Designing an antibody Fv against a bacterial glutathione peroxidase

The surface covered by this antibody Fv lay on a glutathione peroxidase from Bacillota. It comprised two loops, one presenting a lysine and the other a proline, flanked by helices bearing phenylalanines and charged side chains. All structures and binding effects described here were predicted by a model, and experiments might show otherwise.

Target sequence: MSVYDYSVLDKAGKEVGLKEFEGKVLVIANTASKCGFTPQYEGLEALYESFKDQGFSVIAVPANEFLEQEPGTNEEVQSFCKLNYGVTFPVMGKAVVRGEGEIPLFTYLTAQQGFKGFTGEKADFMNSFLNEKFPEFMGDDSIKWNFTKFLINRKGEVIGRFEPTVEPSEMKEAIEAALAE

Starting Fv: VH: DVQLQESGPSLVKPSQTLSLTCSVTGDSVNDLRWSWIRKFPGNRLEYMGYVDGPIEEYYNPSLKSRISITRDTSKNQYYLDLNSVTTEDTATYYCANDIGDYWGQGTLVTVSA VL: DIVLTQSPATLSVTPGNSVSLSCRASQSVVFEFHWYQQKSHESPRLLIKYKSQSVSGIPSRFSGSGSGTDFTLSINSVETEDFGMYFCQQEFKKSITFGGGTKLEIK

Structure prediction before any mutation:
Amino acid sequence: MSVYDYSVLDKAGKEVGLKEFEGKVLVIANTASKCGFTPQYEGLEALYESFKDQGFSVIAVPANEFLEQEPGTNEEVQSFCKLNYGVTFPVMGKAVVRGEGEIPLFTYLTAQQGFKGFTGEKADFMNSFLNEKFPEFMGDDSIKWNFTKFLINRKGEVIGRFEPTVEPSEMKEAIEAALAE
Amino acid sequence: DVQLQESGPSLVKPSQTLSLTCSVTGDSVNDLRWSWIRKFPGNRLEYMGYVDGPIEEYYNPSLKSRISITRDTSKNQYYLDLNSVTTEDTATYYCANDIGDYWGQGTLVTVSA
Amino acid sequence: DIVLTQSPATLSVTPGNSVSLSCRASQSVVFEFHWYQQKSHESPRLLIKYKSQSVSGIPSRFSGSGSGTDFTLSINSVETEDFGMYFCQQEFKKSITFGGGTKLEIK
Repeated sequence: MSVYDYSVLDKAGKEVGLKEFEGKVLVIANTASKCGFTPQYEGLEALYESFKDQGFSVIAVPANEFLEQEPGTNEEVQSFCKLNYGVTFPVMGKAVVRGEGEIPLFTYLTAQQGFKGFTGEKADFMNSFLNEKFPEFMGDDSIKWNFTKFLINRKGEVIGRFEPTVEPSEMKEAIEAALAE
Repeated sequence: DVQLQESGPSLVKPSQTLSLTCSVTGDSVNDLRWSWIRKFPGNRLEYMGYVDGPIEEYYNPSLKSRISITRDTSKNQYYLDLNSVTTEDTATYYCANDIGDYWGQGTLVTVSA
Repeated sequence: DIVLTQSPATLSVTPGNSVSLSCRASQSVVFEFHWYQQKSHESPRLLIKYKSQSVSGIPSRFSGSGSGTDFTLSINSVETEDFGMYFCQQEFKKSITFGGGTKLEIK
């Protein structure tokens, strides 16, 4: 089993198989436009610009189930990403990444790389926030919030999971290592 | 059942600091967006600013050197401080959450010598 | 800053008729565009969010439409409780502004 067995819908609702990215190192992230972590689009674009010519891509999957922080249409999400953050990597159609209607890709990703806790400067805030508002999220491997990032090697294997509290720049060494394999 | 209530002085002298409190029940001020908005005589609304947890804040550029929005999570309150007020700061002040799903009742503040 | 220009400034209507209120933005707005109502001696209340999305507890006679720079609030079959002020608001690139308002009054 690899990520190449799965697909997402693009902005127009057309199915895109992840096999189209075969041989590339990938970062797959669930995203939102109205989140405190939304500035991470800038860091993700920087990673894409730095590594795209070495067989690297980012795939953003917008999701609305975290406090309705992705309220726009697919077209509006595209415009938002382009105009506010200059995003040039693929941004897919909105999907459900946790709970009822969860797409199979995210069921697979979280099964391959479970939740190992929050790290970094904002970890205490995220733990407090989720334990207070969404205690049911704590205790399984599901997506915890917007901007959870998964690293995929050139063989389509899920080799890392980075919670929202990890900035894209902190993933650089892991991406370099995956590219060198 | 989120409820917001403004409190503070109704009269402030020019050059002083206007300080208001928003008391919140039914939700936490520690997370999500909490805003201050004011309405001038003549029905013009101005968005003053917000805090969004410990992650983000926004202040209207026309007020940026004079405005501060802070919170106290133990009291579940957030605050407006507006420095160096003039008579042009006379307005009804509202606290509101996020995009205004809930608003306080508003408090009229008059700035007068 | 993005300027929102609402027109007309005042709109007189007989209850039972339908009206449209206009809001024009000085630059394109992506999705953060909202409509509020404020009746005399009340706080503002949210009517329509994100251009056209419904808000719980708001009568279905209120609807929003438009994109880019041109937005419309429609009130189908105005009721006497609808008289008051109506404001548009937008947020784009940390510019958060309101329109000047439209007063809806009885003809």

Residues were numbered sequentially along each chain, not by an antibody convention. Each mutant was made from, and compared with, the best design so far, called the baseline.

The first mutant combined heavy-chain Pro54Tyr with light-chain Phe31Lys. The proline had rested on target Phe125, while the phenylalanine had nestled among target Ser33, Lys34, Pro71, Gly72, Glu76 and Phe80. Predicted binding was greatly reduced. The model could not place the mutant reliably, so its contacts were unknown, although losing such a well-surrounded ring was a plausible cause.

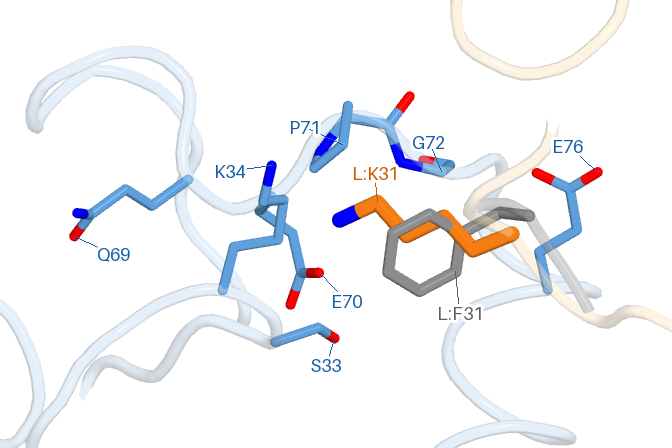
Light-chain Phe31Lys, laid onto the baseline pose near target Lys34, Pro71 and Glu76, with the old side chain gray, the new one orange and target residues blue. Throughout, dashed lines are the polar contacts of just the one model drawn; the discussion ignores those that don't recur across predictions.

Heavy-chain Asp31Glu was next paired with light-chain Phe31Arg, at the same aromatic site. The aspartate had touched target Phe129 and formed a salt bridge with Lys133, close to the like charge of Glu132. The calculation strongly disfavored this pair. Again no reliable pose emerged, suggesting that a flexible, positive side chain was a poor substitute for the ring.

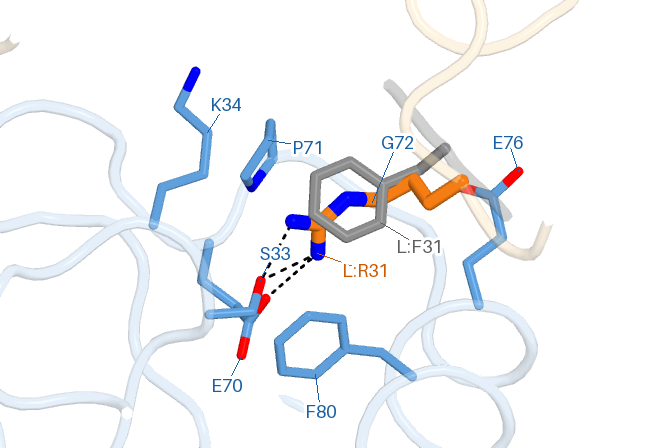
Light-chain Phe31Arg beside target Lys34, Pro71, Glu76 and Phe80.

Another mutant carried heavy-chain Pro54Leu and light-chain Tyr50Ser. The proline had contacted target Phe125; the tyrosine, in CDR-L2, had hydrogen-bonded to target Lys34 and lain against both it and Pro71. The mutant was expected to be a much weaker binder. Leucine reached target Gly36, Phe37, Phe125 and Met126, but serine retained only Pro71, and heavy-chain Leu32 and Ile55 lost contacts. These losses probably outweighed the new packing.

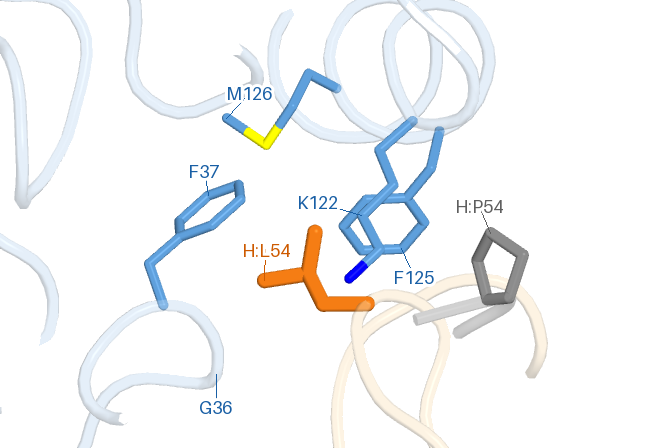
Heavy-chain Pro54Leu near target Phe37, Phe125 and Met126, with the baseline laid onto the new pose.

Heavy-chain Asp27Ser came with light-chain Val30Ala. The aspartate had paired with target Lys133, and the valine had leaned on Glu76, Ser79 and Phe80 of a target helix. The changes were predicted to weaken binding. Serine made no lasting contact and alanine only grazed the helix, so either shortened side chain could have been responsible.

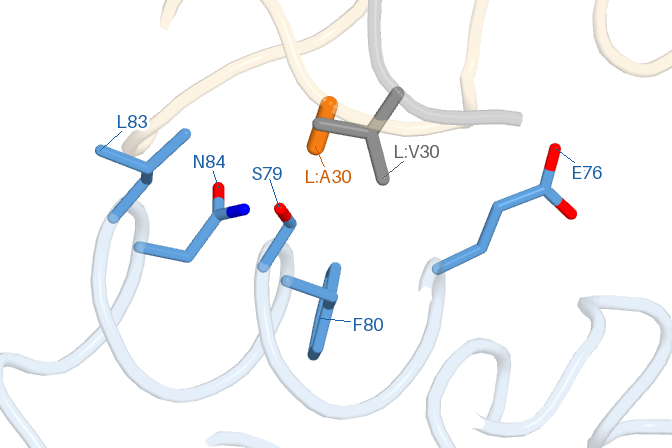
Light-chain Val30Ala beside target Glu76, Ser79 and Phe80.

Heavy-chain Asn30Ile was tried with light-chain Tyr50Met. The asparagine had merely brushed target Phe125, whereas the tyrosine had held target Lys34 and Pro71. Predicted binding was sharply reduced. Isoleucine gained contacts with target Ser128, Phe129 and Glu132, but methionine, lacking ring and hydroxyl, kept only Pro71. Light-chain Gln53 also lost its hydrogen bond, pointing to a loosened CDR-L2.

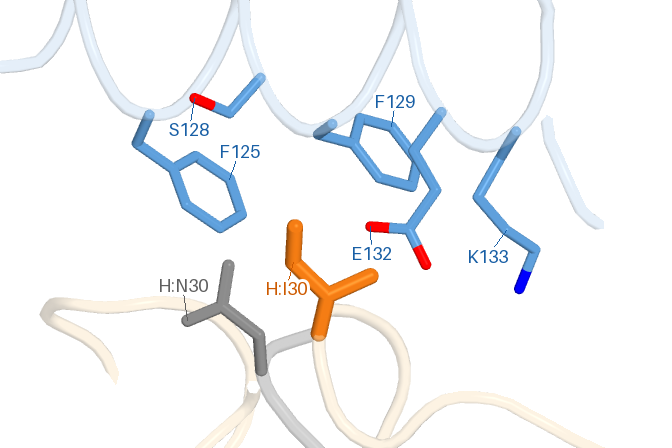
Heavy-chain Asn30Ile near target Ser128, Phe129 and Glu132.

The next changes were heavy-chain Asp98Ser and light-chain Phe31Trp. The CDR-H3 aspartate had formed a salt bridge with target Lys34, which the phenylalanine had also touched. The mutant was heavily disfavored by the calculation. Tryptophan preserved most of the old ring's contacts, while serine made none consistently. Light-chain Glu91 paired with the lysine instead, apparently without offsetting the lost bridge, the bulkier ring, or both.

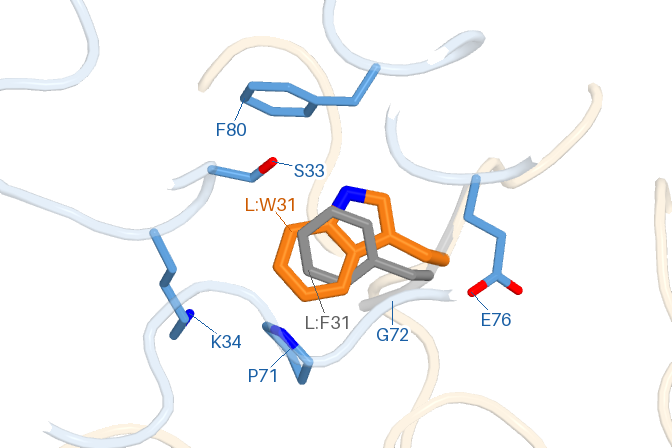
Light-chain Phe31Trp among target Lys34, Pro71, Glu76 and Phe80.

Heavy-chain Ile55Val and light-chain Tyr50Val altered an isoleucine lying on target Gly36 and Phe125 and the tyrosine beside target Lys34. A far weaker binder was expected. The heavy-chain valine traded Phe125 for target Lys122, and the light-chain valine touched only target Pro71. Like serine and methionine before it, this replacement for tyrosine let go of the lysine, a likely shared cost.

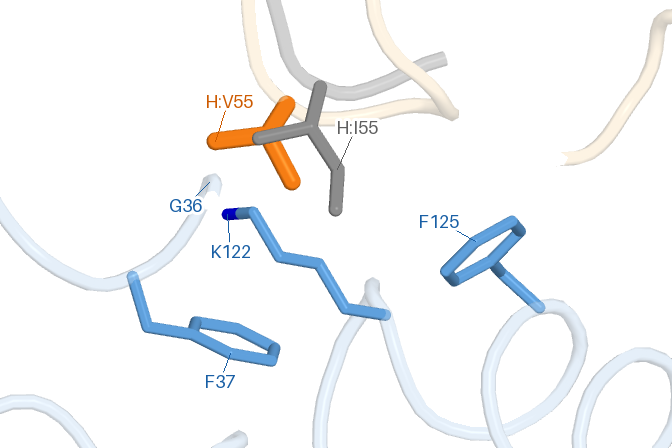
Heavy-chain Ile55Val near target Gly36, Lys122 and Phe125.

Heavy-chain Asp31Ser was combined with light-chain Gln53Arg. The aspartate had sat by target Phe129, Glu132 and Lys133, and the glutamine had hydrogen-bonded to the backbone of target Pro71. Predicted binding was improved, and this mutant became the baseline. Serine kept the Phe129 contact, arginine kept the backbone bond, and heavy-chain Ser28 gained a hydrogen bond to Glu132. Relief of repulsion from Glu132 may have repaid the lost salt bridge, although the arginine could also have contributed.

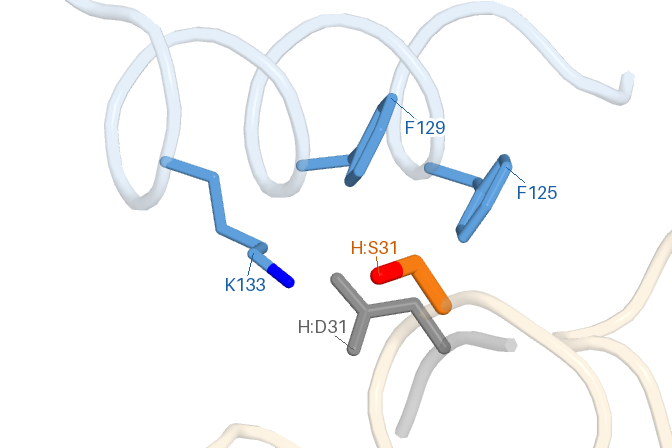
Heavy-chain Asp31Ser beside target Phe125, Phe129 and Lys133.

Heavy-chain Gly53Asn and light-chain Lys93Tyr followed. The glycine had scarcely reached target Phe125, and the lysine had contacted target Asn84, with a hydrogen bond from its backbone. The calculation disfavored the pair. Tyrosine preserved those interactions, while asparagine met Phe125 and made a backbone hydrogen bond with target Gly36. Heavy-chain Pro54 took over contacts with target Gly36 and Phe37 from heavy-chain Ile55. These exchanges did not clearly explain the result.

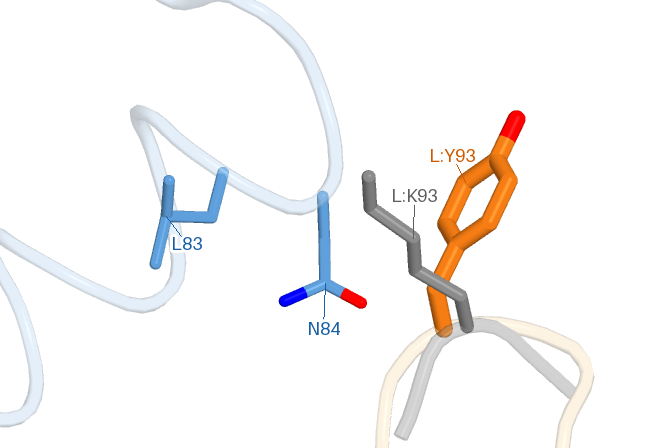
Light-chain Lys93Tyr beside target Leu83 and Asn84.

Heavy-chain Gly53Ile changed the same glycine near target Phe125, while light-chain Arg53Phe replaced the arginine bonded to target Pro71. Together they were predicted to weaken binding greatly. Isoleucine settled against target Phe125 and Phe129, but the new phenylalanine, with no side-chain hydrogen-bond donor, only skimmed Pro71. The missing bond or the loss of glycine's backbone freedom may have been the cause.

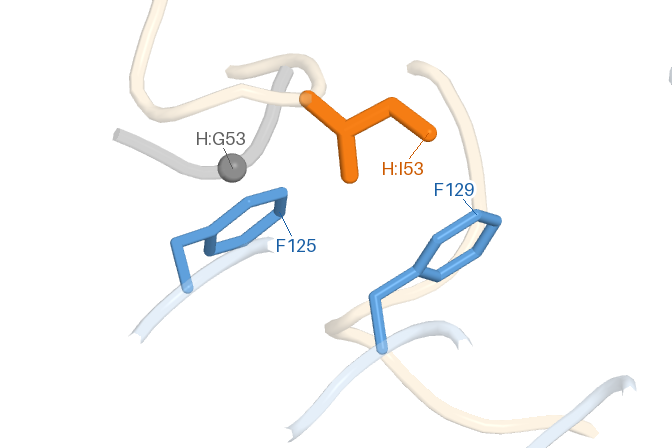
Heavy-chain Gly53Ile near target Phe125 and Phe129.

Heavy-chain Ser31Leu was paired with light-chain Tyr50Arg. The serine had touched target Phe129, and the tyrosine had covered target Lys34 and Pro71. Predicted binding was much reduced. Leucine found a hydrophobic cluster of target Leu67, Phe125, Phe129 and Trp145, but arginine brought a positive charge next to Lys34, and heavy-chain Ser28 lost its hydrogen bond. Repulsion probably added to the cost of removing the tyrosine.

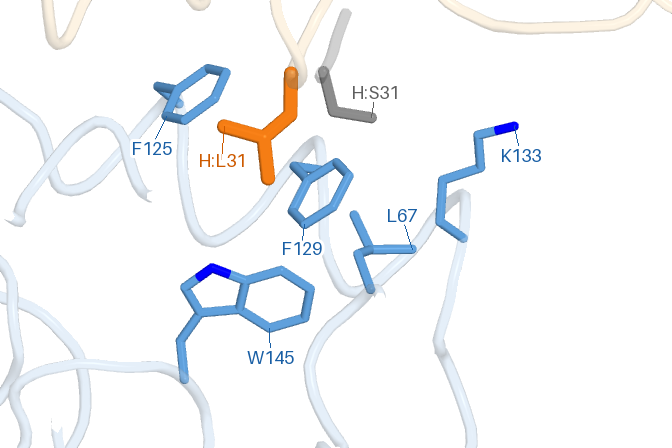
Heavy-chain Ser31Leu among target Leu67, Phe125, Phe129 and Trp145.

Two heavy-chain changes, Pro54Tyr and Glu56Thr, fell within CDR-H2. The proline had rested on target Phe125, and the glutamate had lightly touched target Cys35 and Gly36. Predicted binding was essentially unchanged, and the baseline was kept. Tyrosine spread over target Cys35, Gly36, Phe37 and Phe125 and hydrogen-bonded to Trp145, while threonine remained peripheral. Heavy-chain Ile55 lost its packing on much the same patch, so gains and losses may have cancelled. This also suggested that light-chain Phe31Lys had been the main liability in the first mutant.

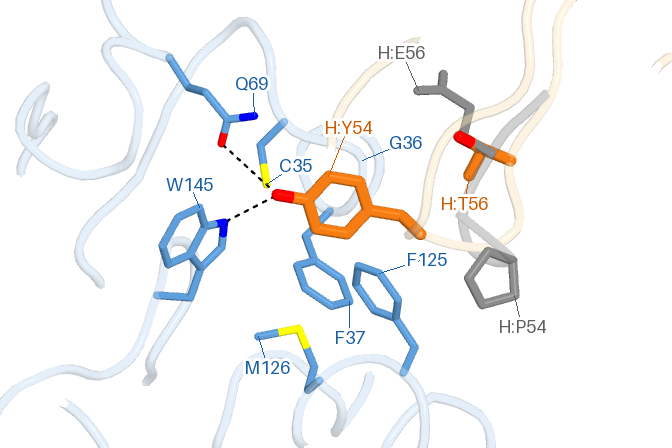
Heavy-chain Pro54Tyr and Glu56Thr near target Cys35, Gly36, Phe37, Phe125 and Trp145, with the baseline laid onto the new pose.

Heavy-chain Glu56Arg was joined by light-chain Glu32Met. The first glutamate had hovered by target Cys35 and Gly36; the second had formed a salt bridge with target Lys34. The calculation favored this mutant, and both changes were carried forward. Arginine hydrogen-bonded to the Cys35 backbone and lay along target Gly36 and Pro39, while methionine contacted target Ser33 and Phe80. Heavy-chain Asp52 gained a bond to the Gly36 backbone, and light-chain Glu91 came against Lys34. These gains plausibly made the old bridge dispensable.

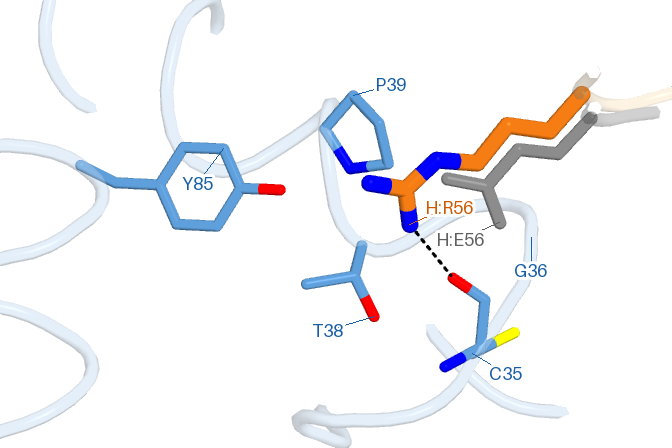
Heavy-chain Glu56Arg beside target Cys35, Gly36 and Pro39.

Heavy-chain Pro54Gly and Tyr58Val were then introduced. The proline had still touched target Phe125, whereas the tyrosine had no persistent target contact. The pair was predicted to strengthen binding and was retained. Glycine hardly reached the target and valine made no steady contact. However, heavy-chain framework Arg71 now met Phe125, heavy-chain Asn30 bonded to target Glu132, and heavy-chain Arg56 moved its bond to the target Gly36 backbone. A more flexible loop may have let its neighbors settle, but the two changes were not separated.

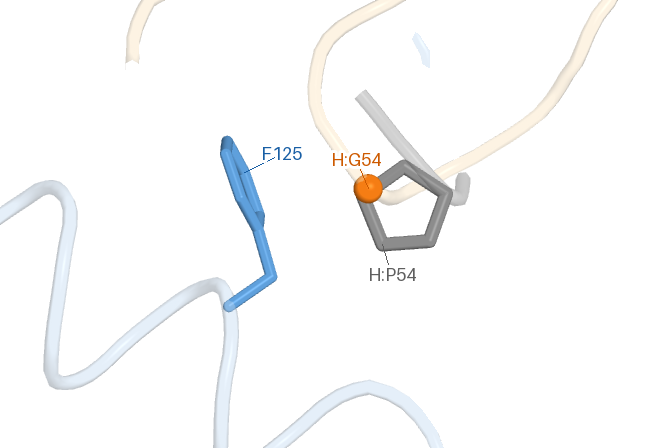
Heavy-chain Pro54Gly beside target Phe125.

This mutant was the best overall and was expected to be a far stronger binder than the starting Fv. It carried heavy-chain Asp31Ser, Pro54Gly, Glu56Arg and Tyr58Val, with light-chain Glu32Met and Gln53Arg, and its interface was modelled with confidence.

Final Fv: VH: DVQLQESGPSLVKPSQTLSLTCSVTGDSVNSLRWSWIRKFPGNRLEYMGYVDGGIREVYNPSLKSRISITRDTSKNQYYLDLNSVTTEDTATYYCANDIGDYWGQGTLVTVSA VL: DIVLTQSPATLSVTPGNSVSLSCRASQSVVFMFHWYQQKSHESPRLLIKYKSRSVSGIPSRFSGSGSGTDFTLSINSVETEDFGMYFCQQEFKKSITFGGGTKLEIK

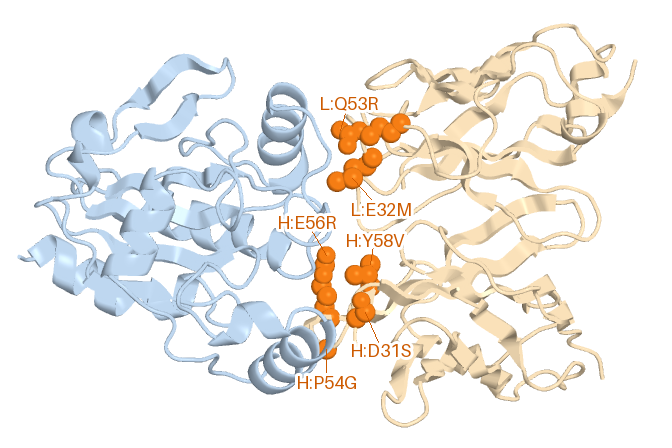
The final complex, with the target pale blue, the Fv pale orange and side chains differing from the start as orange spheres.

Because the changes came in pairs, the preferences at single positions remained inferences. The predictions favored surrounding target Lys34 with light-chain Tyr50 and two carboxylates, heavy-chain Asp98 and light-chain Glu91. Over target Pro71 and the adjoining helix, they favored nonpolar light-chain Val30, Phe31, Met32 and Phe92, with a hydrogen-bond donor at light-chain position 53 and light-chain Lys51 opposite target Glu76. On the heavy-chain side, they favored Asp27 opposite target Lys133, small neutral polar residues near target Glu132, and a CDR-H2 with glycines at 53 and 54, a hydrophobic Ile55 and an Arg56 reaching the target backbone. They disfavored mutants that replaced light-chain Phe31 or Tyr50, whether with charged or neutral side chains, and extra hydrophobic contact on the helix bearing target Phe125 never made up for losing that tyrosine.